A tryptophan, flanked by an arginine and an asparagine, is the most conspicuous residue at this site on gamma-glutamyl-hercynylcysteine sulfoxide hydrolase from Nocardiaceae. Our binder is a nanobody, and its structures and outcomes all come from computation, not measurement.

The target: MCRHLGYLGPARGVADVLTAGANSLRVQSWAPKDMRGGGTINADGFGAAWWGPRGVGSYRNAMPIWSDPAIDNTLADVESTAVVAAVRSATVGMPIERTACAPFTDEQWAFSHNGVVFGFPDVLVELASDIPTRDLLTLPAPTDSAVLWVVLKRLFQDHEPEKALRQLASRVLAASPNPRLNLLLGDGRNLYATTVYHSLAVLDTGDSVTIASEPLDDDPRWNPIGDHKFVCANPGSVDITDLD

The starting nanobody: QVQLQESGGGLVQAGGSLRLSCAASGHTFSIRNIGWFRQAPGKEREFVGAIRWNANIRSYADSVKDRFTISRDNAKNTVYLEMNNLKPEDTAVYYCAAAVYSAGIPYESSDYNYWGQGTQVTVSS

A model of the two together, with the target as the first chain:
């Protein structure tokens, strides 16, 4: 079980987004409150992505978020209006390395998958059939989450972000037995998320929105999100619908 | 202790638009969520959408997504349901309801504590 968060709002330090609150993403990585599916510690890496004047910035490391001094040093000086971040607990048999850590990024997007595609790789073969051989040979990591990312980028060629993410989730649900598909996608202006199995909550303050695997604090405005939901969010506007 | 009054129903042609209002009075500070439900003759009451009372978090049923919009005017203690591109299958009595205990948006009618009397919406073909 991984954990992720997305933030849109007034400029904040990236380190502040990762560490603020009594139940921050950093605290959740070693002391989570929601332990469904048996995982308790996210020791297999972390990452953050942000949007700035030069495009998408990112930092990822295979070490636990609580042990990386970059959090209190380098990332403390990086500010952004938009952050997507994740902490990782690798599925058995998956690599523990920097390039397997979410969020996966390109020049526009940041993507995180919290969950498992049971039956990987076999169940994803047909879904991945349209991916060019070069893109398969250059996957960020040999993981279910990395395959989902590359498939999603193909879907962007023909679909708006919401439809692309919905179609990705629908096809995986049809192919894998009882998959776990909490997906989080950001472009610096909007956040999109799905829930399949794992927890998610959203906080809207009017000028900011935060989506997180667990509430970051005891603010009564945190809205838990049910299972099999789709979330589209930007500051002052959060829409929740059925995933299908 | 919460009273709700719907208004704005009526007859409209298919493809048309209509705006419903839900005015809340009484102990409005206890409200956590306002939901819209509808009931067609011979059918169960179904969820249409909901909004948090003190946040801009909304949820919509799939059948109305992209056509209906929920908004709130806190100064008037009023929630609106804007219905666009109406279809004959949207014909129903529309109810607003208030939930006072839920941490998030509830989807079941049994989660809502106070109900309005309903307003008829009829969409002709």
């Amino acid at each position: 079980m991984c954990r992720h968060l997305g933030y849109l709002g007034p400029a904040r330090g990236v380190a502040d987004v990762l560490t603020a609150g009594a139940n921050s993403l950093r605290v959740q990585s070693w002391a989570p409150k929601d332990m469904r599916g048996g995982g308790t510690i996210n020791a297999d890496g972390f990452g953050a992505a942000w949007w700035g004047p030069r495009g998408v910035g990112s930092y990822r490391n295979a070490m636990p978020i609580w042990s990386d001094p970059a959090i209190d040093n380098t990332l403390a000086d990086v500010e952004s209006t938009a952050v997507v971040a994740a902490v990782r607990s690798a599925t058995v048999g998956m690599p523990i390395e920097r390039t397997a850590c979410a969020p996966f990024t390109d020049e526009q997007w940041a993507f995180s998958h919290n969950g498992v595609v049971f039956g990987f790789p076999d169940v994803l073969v047909e879904l991945a059939s349209d991916i060019p051989t070069r893109d398969l040979l250059t996957l960020p990591a040999p993981t279910d989450s990395a395959v989902l990312w590359v498939v999603l980028k193909r879907l962007f060629q023909d679909h708006e972000p919401e439809k692309a993410l919905r179609q990705l989730a629908s096809r995986v649900l049809a192919a894998s037995p009882n998959p776990r598909l909490n997906l989080l996608l950001g472009d610096g202006r909007n956040l999109y998320a799905t829930t399949v199995y794992h927890s998610l909550a959203v906080l809207d303050t009017g000028d900011s929105v935060t989506i997180a695997s667990e509430p970051l604090d005891d603010d009564p405005r945190w809205n838990p999100i049910g299972d099999h939901k789709f979330v589209c969010a930007n500051p002052g506007s959060v829409d929740i619908t059925d995933l299908d | 202790q919460v009273q709700l009054q719907e208004s704005g129903g009526g007859l409209v042609q298919a493809g048309g638009s209509l705006r419903l209002s839900c005015a809340a009075s009484g102990h409005t500070f206890s409200i956590r969520n306002i939901g819209w439900f509808r009931q067609a003759p011979g059918k169960e009451r179904e969820f249409v959408g909901a909004i948090r009372w003190n946040a801009n978090i909304r949820s919509y049923a799939d059948s109305v997504k992209d056509r209906f919009t929920i908004s709130r005017d806190n100064a008037k203690n009023t929630v609106y349901l804007e219905m666009n591109n109406l279809k004959p299958e949207d014909t129903a009595v529309y109810y607003c309801a208030a939930a006072v205990y839920s941490a998030g948006i509830p989807y079941e009618s049994s989660d809502y504590n106070y109900w309005g009397q309903g307003t008829q919406v009829t969409v002709s073909s």

Numbering runs sequentially along each chain, without an antibody scheme. At the start, the binder's residues 56 to 60, mostly in CDR2, lie along the target's strand around V238 and I240, while CDR3 reaches the target's N223, P224 and K229. Each trial is built on the running best and compared with it.

## Positions 52 and 107

Would dropping R52K/Y107A mean missing a better binder? No, predicted binding is about the same, and the starting design stays. In CDR2, lysine keeps arginine's hydrogen bond to the target's N223. In CDR3, alanine gives up tyrosine's contact with the target's K229, which seems dispensable in this pairing.

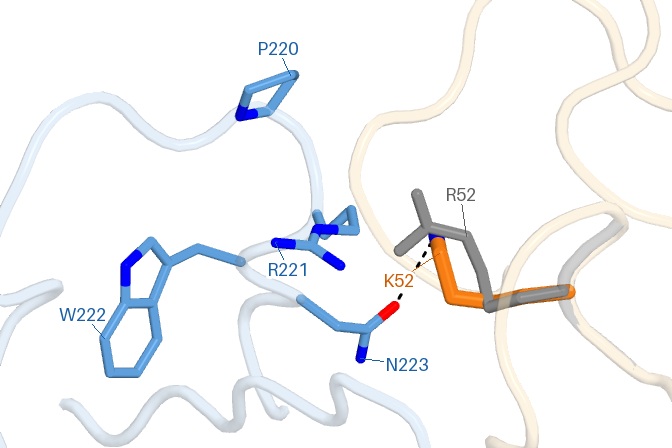
R52K beside the target's P220 to N223, with the old side chain gray, the new one orange and target residues blue. These views use one predicted model apiece and draw its polar contacts as dashes; the text goes by what most predictions agree on, which may be fewer bonds.

## Position 57

Is I57G worth making? Probably not: predicted binding falls sharply. This CDR2 isoleucine nestles among the target's D204, N223, V238 and I240, and with glycine no reliable pose emerges. Removing the side chain presumably leaves a hollow and loosens the backbone.

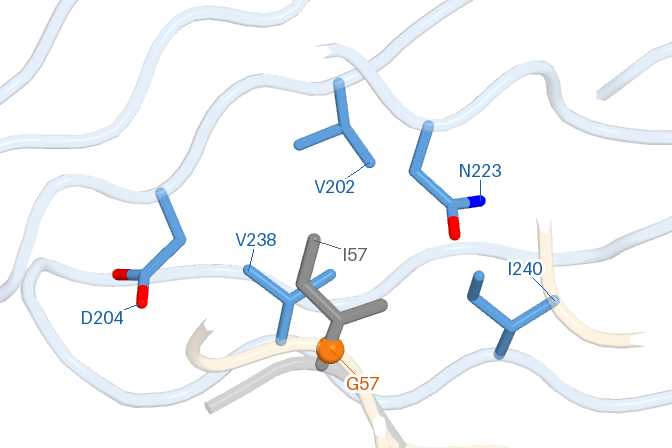
I57G laid onto the earlier pose, among the target's V202, D204, N223, V238 and I240.

## Position 55

Should A55S count as a gain? Yes, it is predicted to bind better and becomes the running best. Alanine in CDR2 only grazes the target's D204, whereas serine rests against it. A small hydroxyl plausibly suits that acidic neighbour, though no hydrogen bond appears.

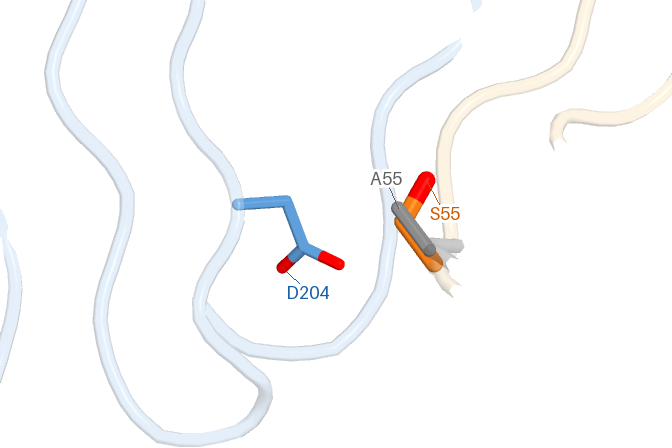
A55S beside the target's D204.

## Positions 58 and 105

Would we miss anything by discarding R58M/I105V? No, modelled binding drops steeply, and the pose becomes uncertain. Previously, R58 in CDR2 paired its backbone with the target's V238 and I240, and the backbone of I105 in CDR3 bonded to the target's N223. Side chains may help position those bonds, but we cannot say which swap does the damage.

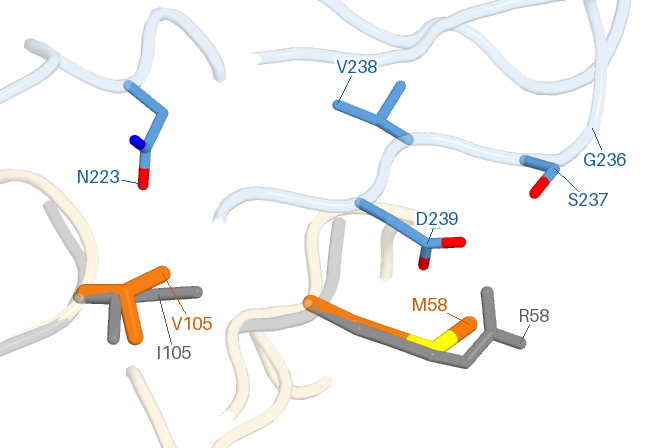
R58M/I105V laid onto the earlier pose, near the target's N223 and G236 to D239.

## Position 59

What about S59L: is it worthwhile? Probably not, as binding is predicted to fall. Leucine still touches the target's I240 but cannot make this CDR2 serine's hydrogen bond to its backbone. The binder's Y60 gains contact with the target's D239, while CDR3 loses its hold on the target's N223 and K229, suggesting that the extra bulk shifts the fit.

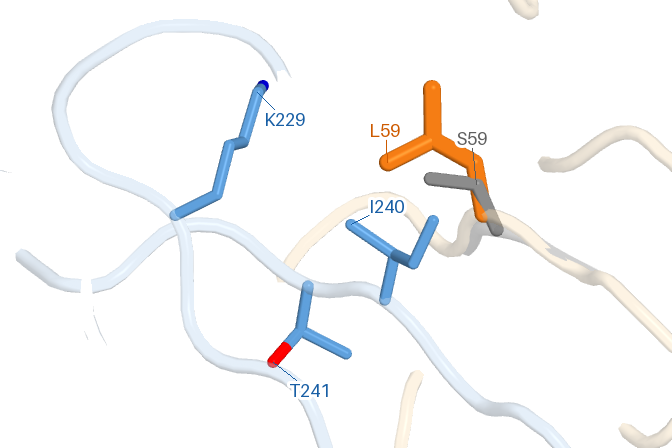
S59L with the target's K229, I240 and T241.

## Positions 58 and 103

Does R58I/A103R qualify as a gain? No, it brings a large predicted loss and no dependable pose. Isoleucine replaces the arginine that lay along the target's strand, and a long, charged side chain replaces the CDR3 alanine against the target's P224. Either could disturb the fit.

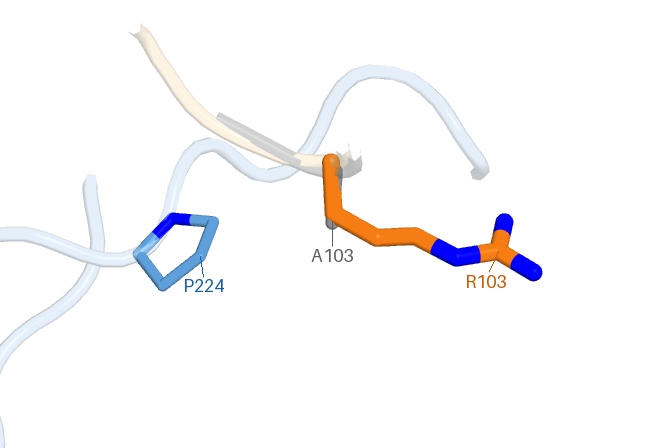
A103R laid onto the earlier pose, beside the target's P224.

## Positions 52 and 56

If we pass over R52N/N56Q, do we lose a better binder? No, computed binding is far weaker, with no settled pose. R52 had hydrogen bonds to the target's N223 and P220 backbone, which asparagine may be too short to reach. N56 sat against the target's D204 and G236, where glutamine may be too long.

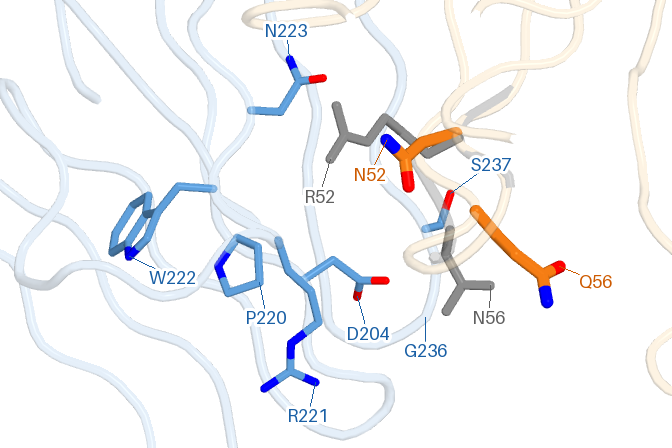
R52N/N56Q laid onto the earlier pose, near the target's D204, P220, N223 and G236.

## Positions 32 and 56

Is R32K/N56S worth having? Probably not; a decline in binding is expected. Lysine in CDR1 loses arginine's faint touch on the target's P220. S56 keeps the backbone bonds and adds hydrogen bonds to the target's D204, G236 and S237, but the binder's A103 leaves the target's P224. More hydrogen bonds need not mean a better interface.

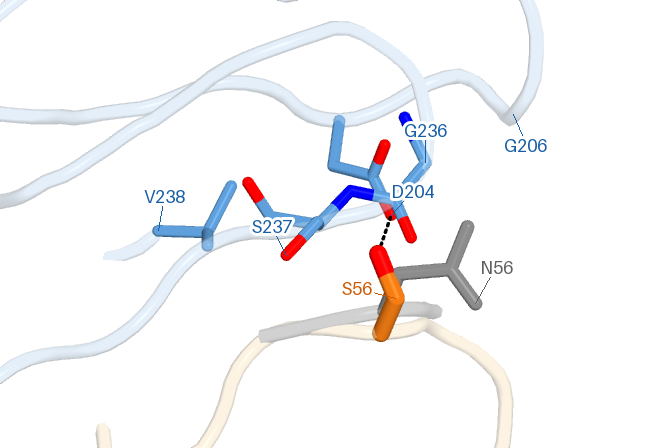
N56S with the target's D204, G236, S237 and V238.

## Positions 58 and 105

Should we call R58K/I105E a gain? No, predicted binding falls a long way, and the binder cannot be placed with confidence. Lysine preserves the charge beside the target's strand but lacks arginine's broad hydrogen-bonding tip. Glutamate brings charge to a hydrophobic position by the target's N223. Their effects cannot be separated.

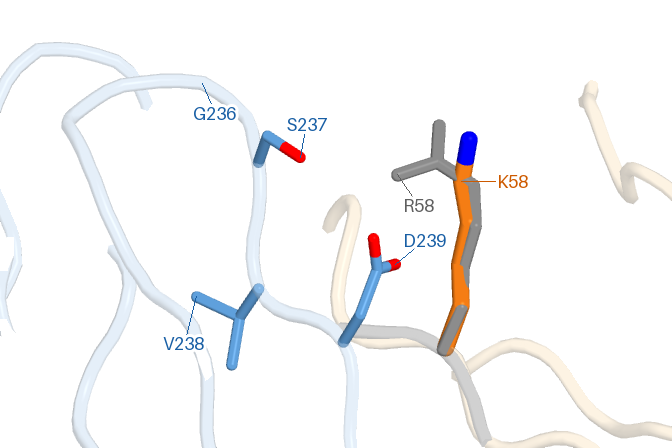
R58K laid onto the earlier pose, along the target's G236 to D239.

## Positions 103 and 106

Would leaving out A103E/P106T cost us a better binder? Yes, predicted binding improves, and this becomes the running best. Alanine rested on the target's P224, while glutamate only brushes P224 and W222. Neither proline nor threonine at binder position 106 makes lasting contact, so the contacts do not explain the gain from these CDR3 swaps.

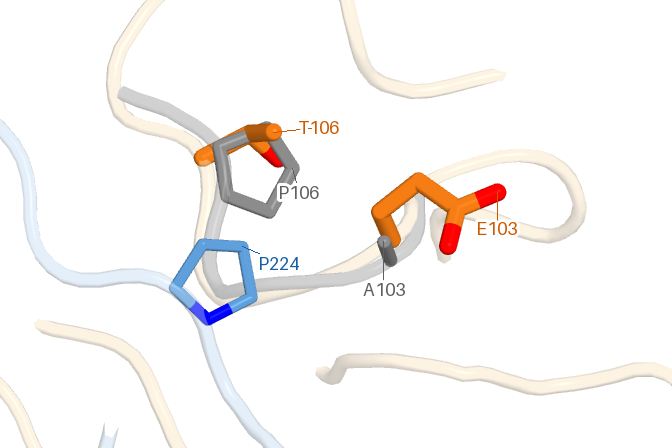
A103E/P106T near the target's P224.

## Positions 55 and 105

Is S55R/I105L worth a place? Probably not: a large fall in binding is predicted, with no trustworthy pose. S55 by now only skims the target's D204. Arginine might complement that acid, but it is bulky and the target's R221 is nearby. Leucine's different branching could also unsettle the binder's backbone bond to the target's N223.

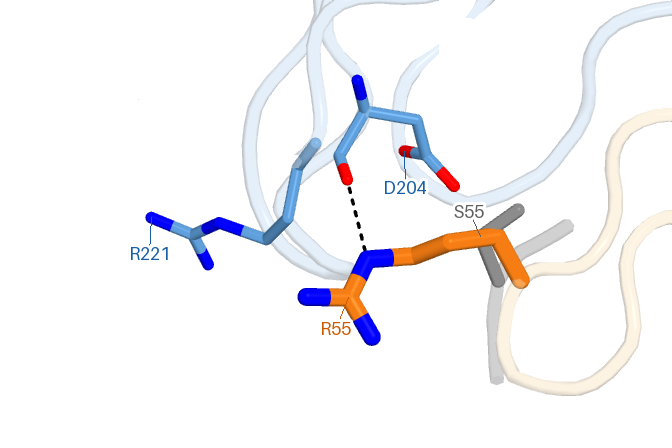
S55R near the target's D204 and R221.

## Positions 104 and 105

Can G104A/I105N be considered a gain? No, modelled binding is much weaker. Alanine, like glycine, hardly meets the target's N223 and P224, but N105 loses the backbone bond to N223. The binder's S59 also loses its bond to the target's I240, although I57 gains contact with the target's V202. A change in CDR3 shape may be spreading across the interface.

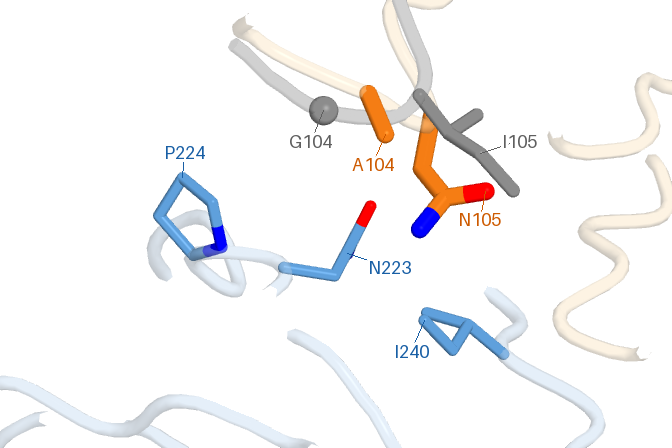
G104A/I105N with the target's N223, P224 and I240.

## Positions 57 and 107

Would setting aside I57V/Y107S forfeit a better binder? No, binding is predicted to decline. Valine keeps the target's N223 and V238 and picks up I240, but loses D204. Serine abandons the target's K229, while the binder's I105 settles against N223. Since losing the tyrosine was tolerated earlier, the shorter valine is the likelier cause, though unproven.

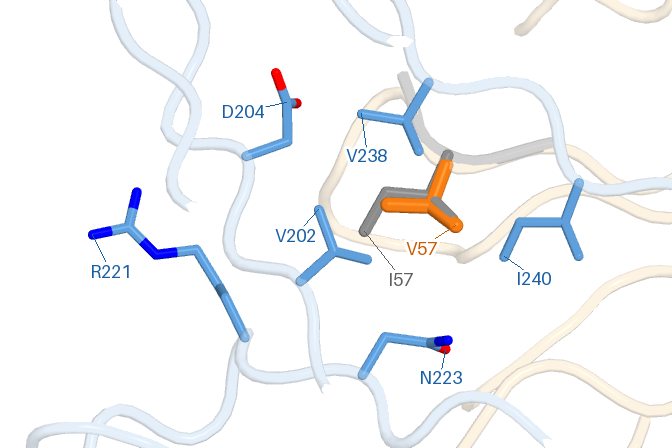
I57V among the target's V202, D204, N223, V238 and I240.

## Positions 104 and 107

Is G104A/Y107K worth pursuing? Probably not; expected binding plunges and no clear pose remains. Lysine puts a positive charge where tyrosine met the target's K229, inviting repulsion. Alanine may also restrict a bend that glycine allows, which would fit both trials containing G104A.

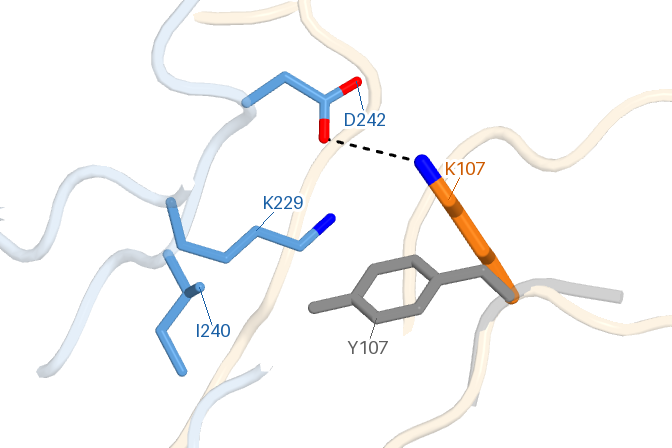
Y107K laid onto the earlier pose, near the target's K229, I240 and D242.

## Positions 29 and 54

Does F29S/N54D count as a gain? Yes, it is predicted to bind better and becomes the running best. Position 29 in CDR1 has no lasting target contact before or after. In CDR2, aspartate meets the target's R221, which asparagine did not. Opposite charges may help, although no salt bridge appears and neither swap is tested alone.

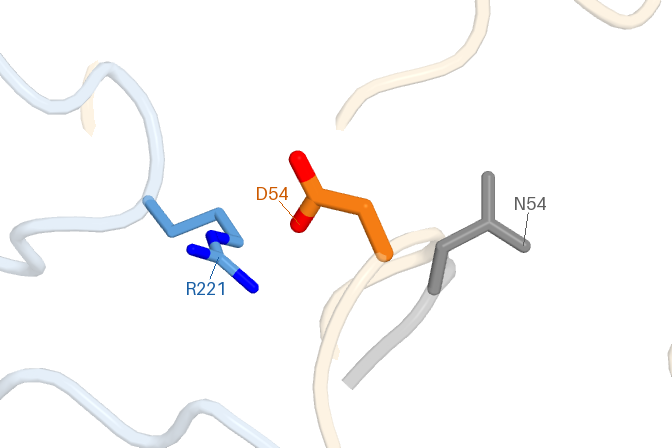
N54D beside the target's R221.

## What does this target want?

The best design overall carries F29S/N54D/A55S/A103E/P106T, and its predicted binding is far better than at the start.

Its sequence: QVQLQESGGGLVQAGGSLRLSCAASGHTSSIRNIGWFRQAPGKEREFVGAIRWDSNIRSYADSVKDRFTISRDNAKNTVYLEMNNLKPEDTAVYYCAAAVYSEGITYESSDYNYWGQGTQVTVSS

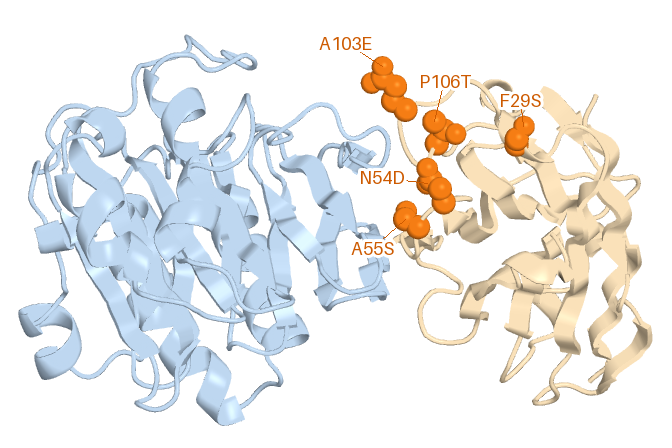
The final complex, with the target pale blue, the binder pale orange and the changed side chains as orange spheres.

The predictions favor a binder that pairs with the target's strand, its N56, R58 and Y60 forming backbone bonds to the target's V238 and I240. They favor a branched hydrophobic side chain at binder position 57, preferably isoleucine, and a small hydroxyl at 59 to bond with the target's I240 backbone. R58 adds a hydrogen bond to the target's S237 and a salt bridge to its D239 in the final model.

Around this core, they favor serine at binder position 55 near the target's D204, possibly an acid at 54 facing its R221, and E103 with T106 as a pair. Binder position 52 appears to accept either long basic side chain.

What should we avoid? The predictions argue against shrinking the binder's I57 or putting leucine at 59. They also caution against replacing its N56, R58, G104 or I105, whose backbone holds the target's N223. Every variant at those positions is predicted to bind worse, though each carries a second swap that could share the blame.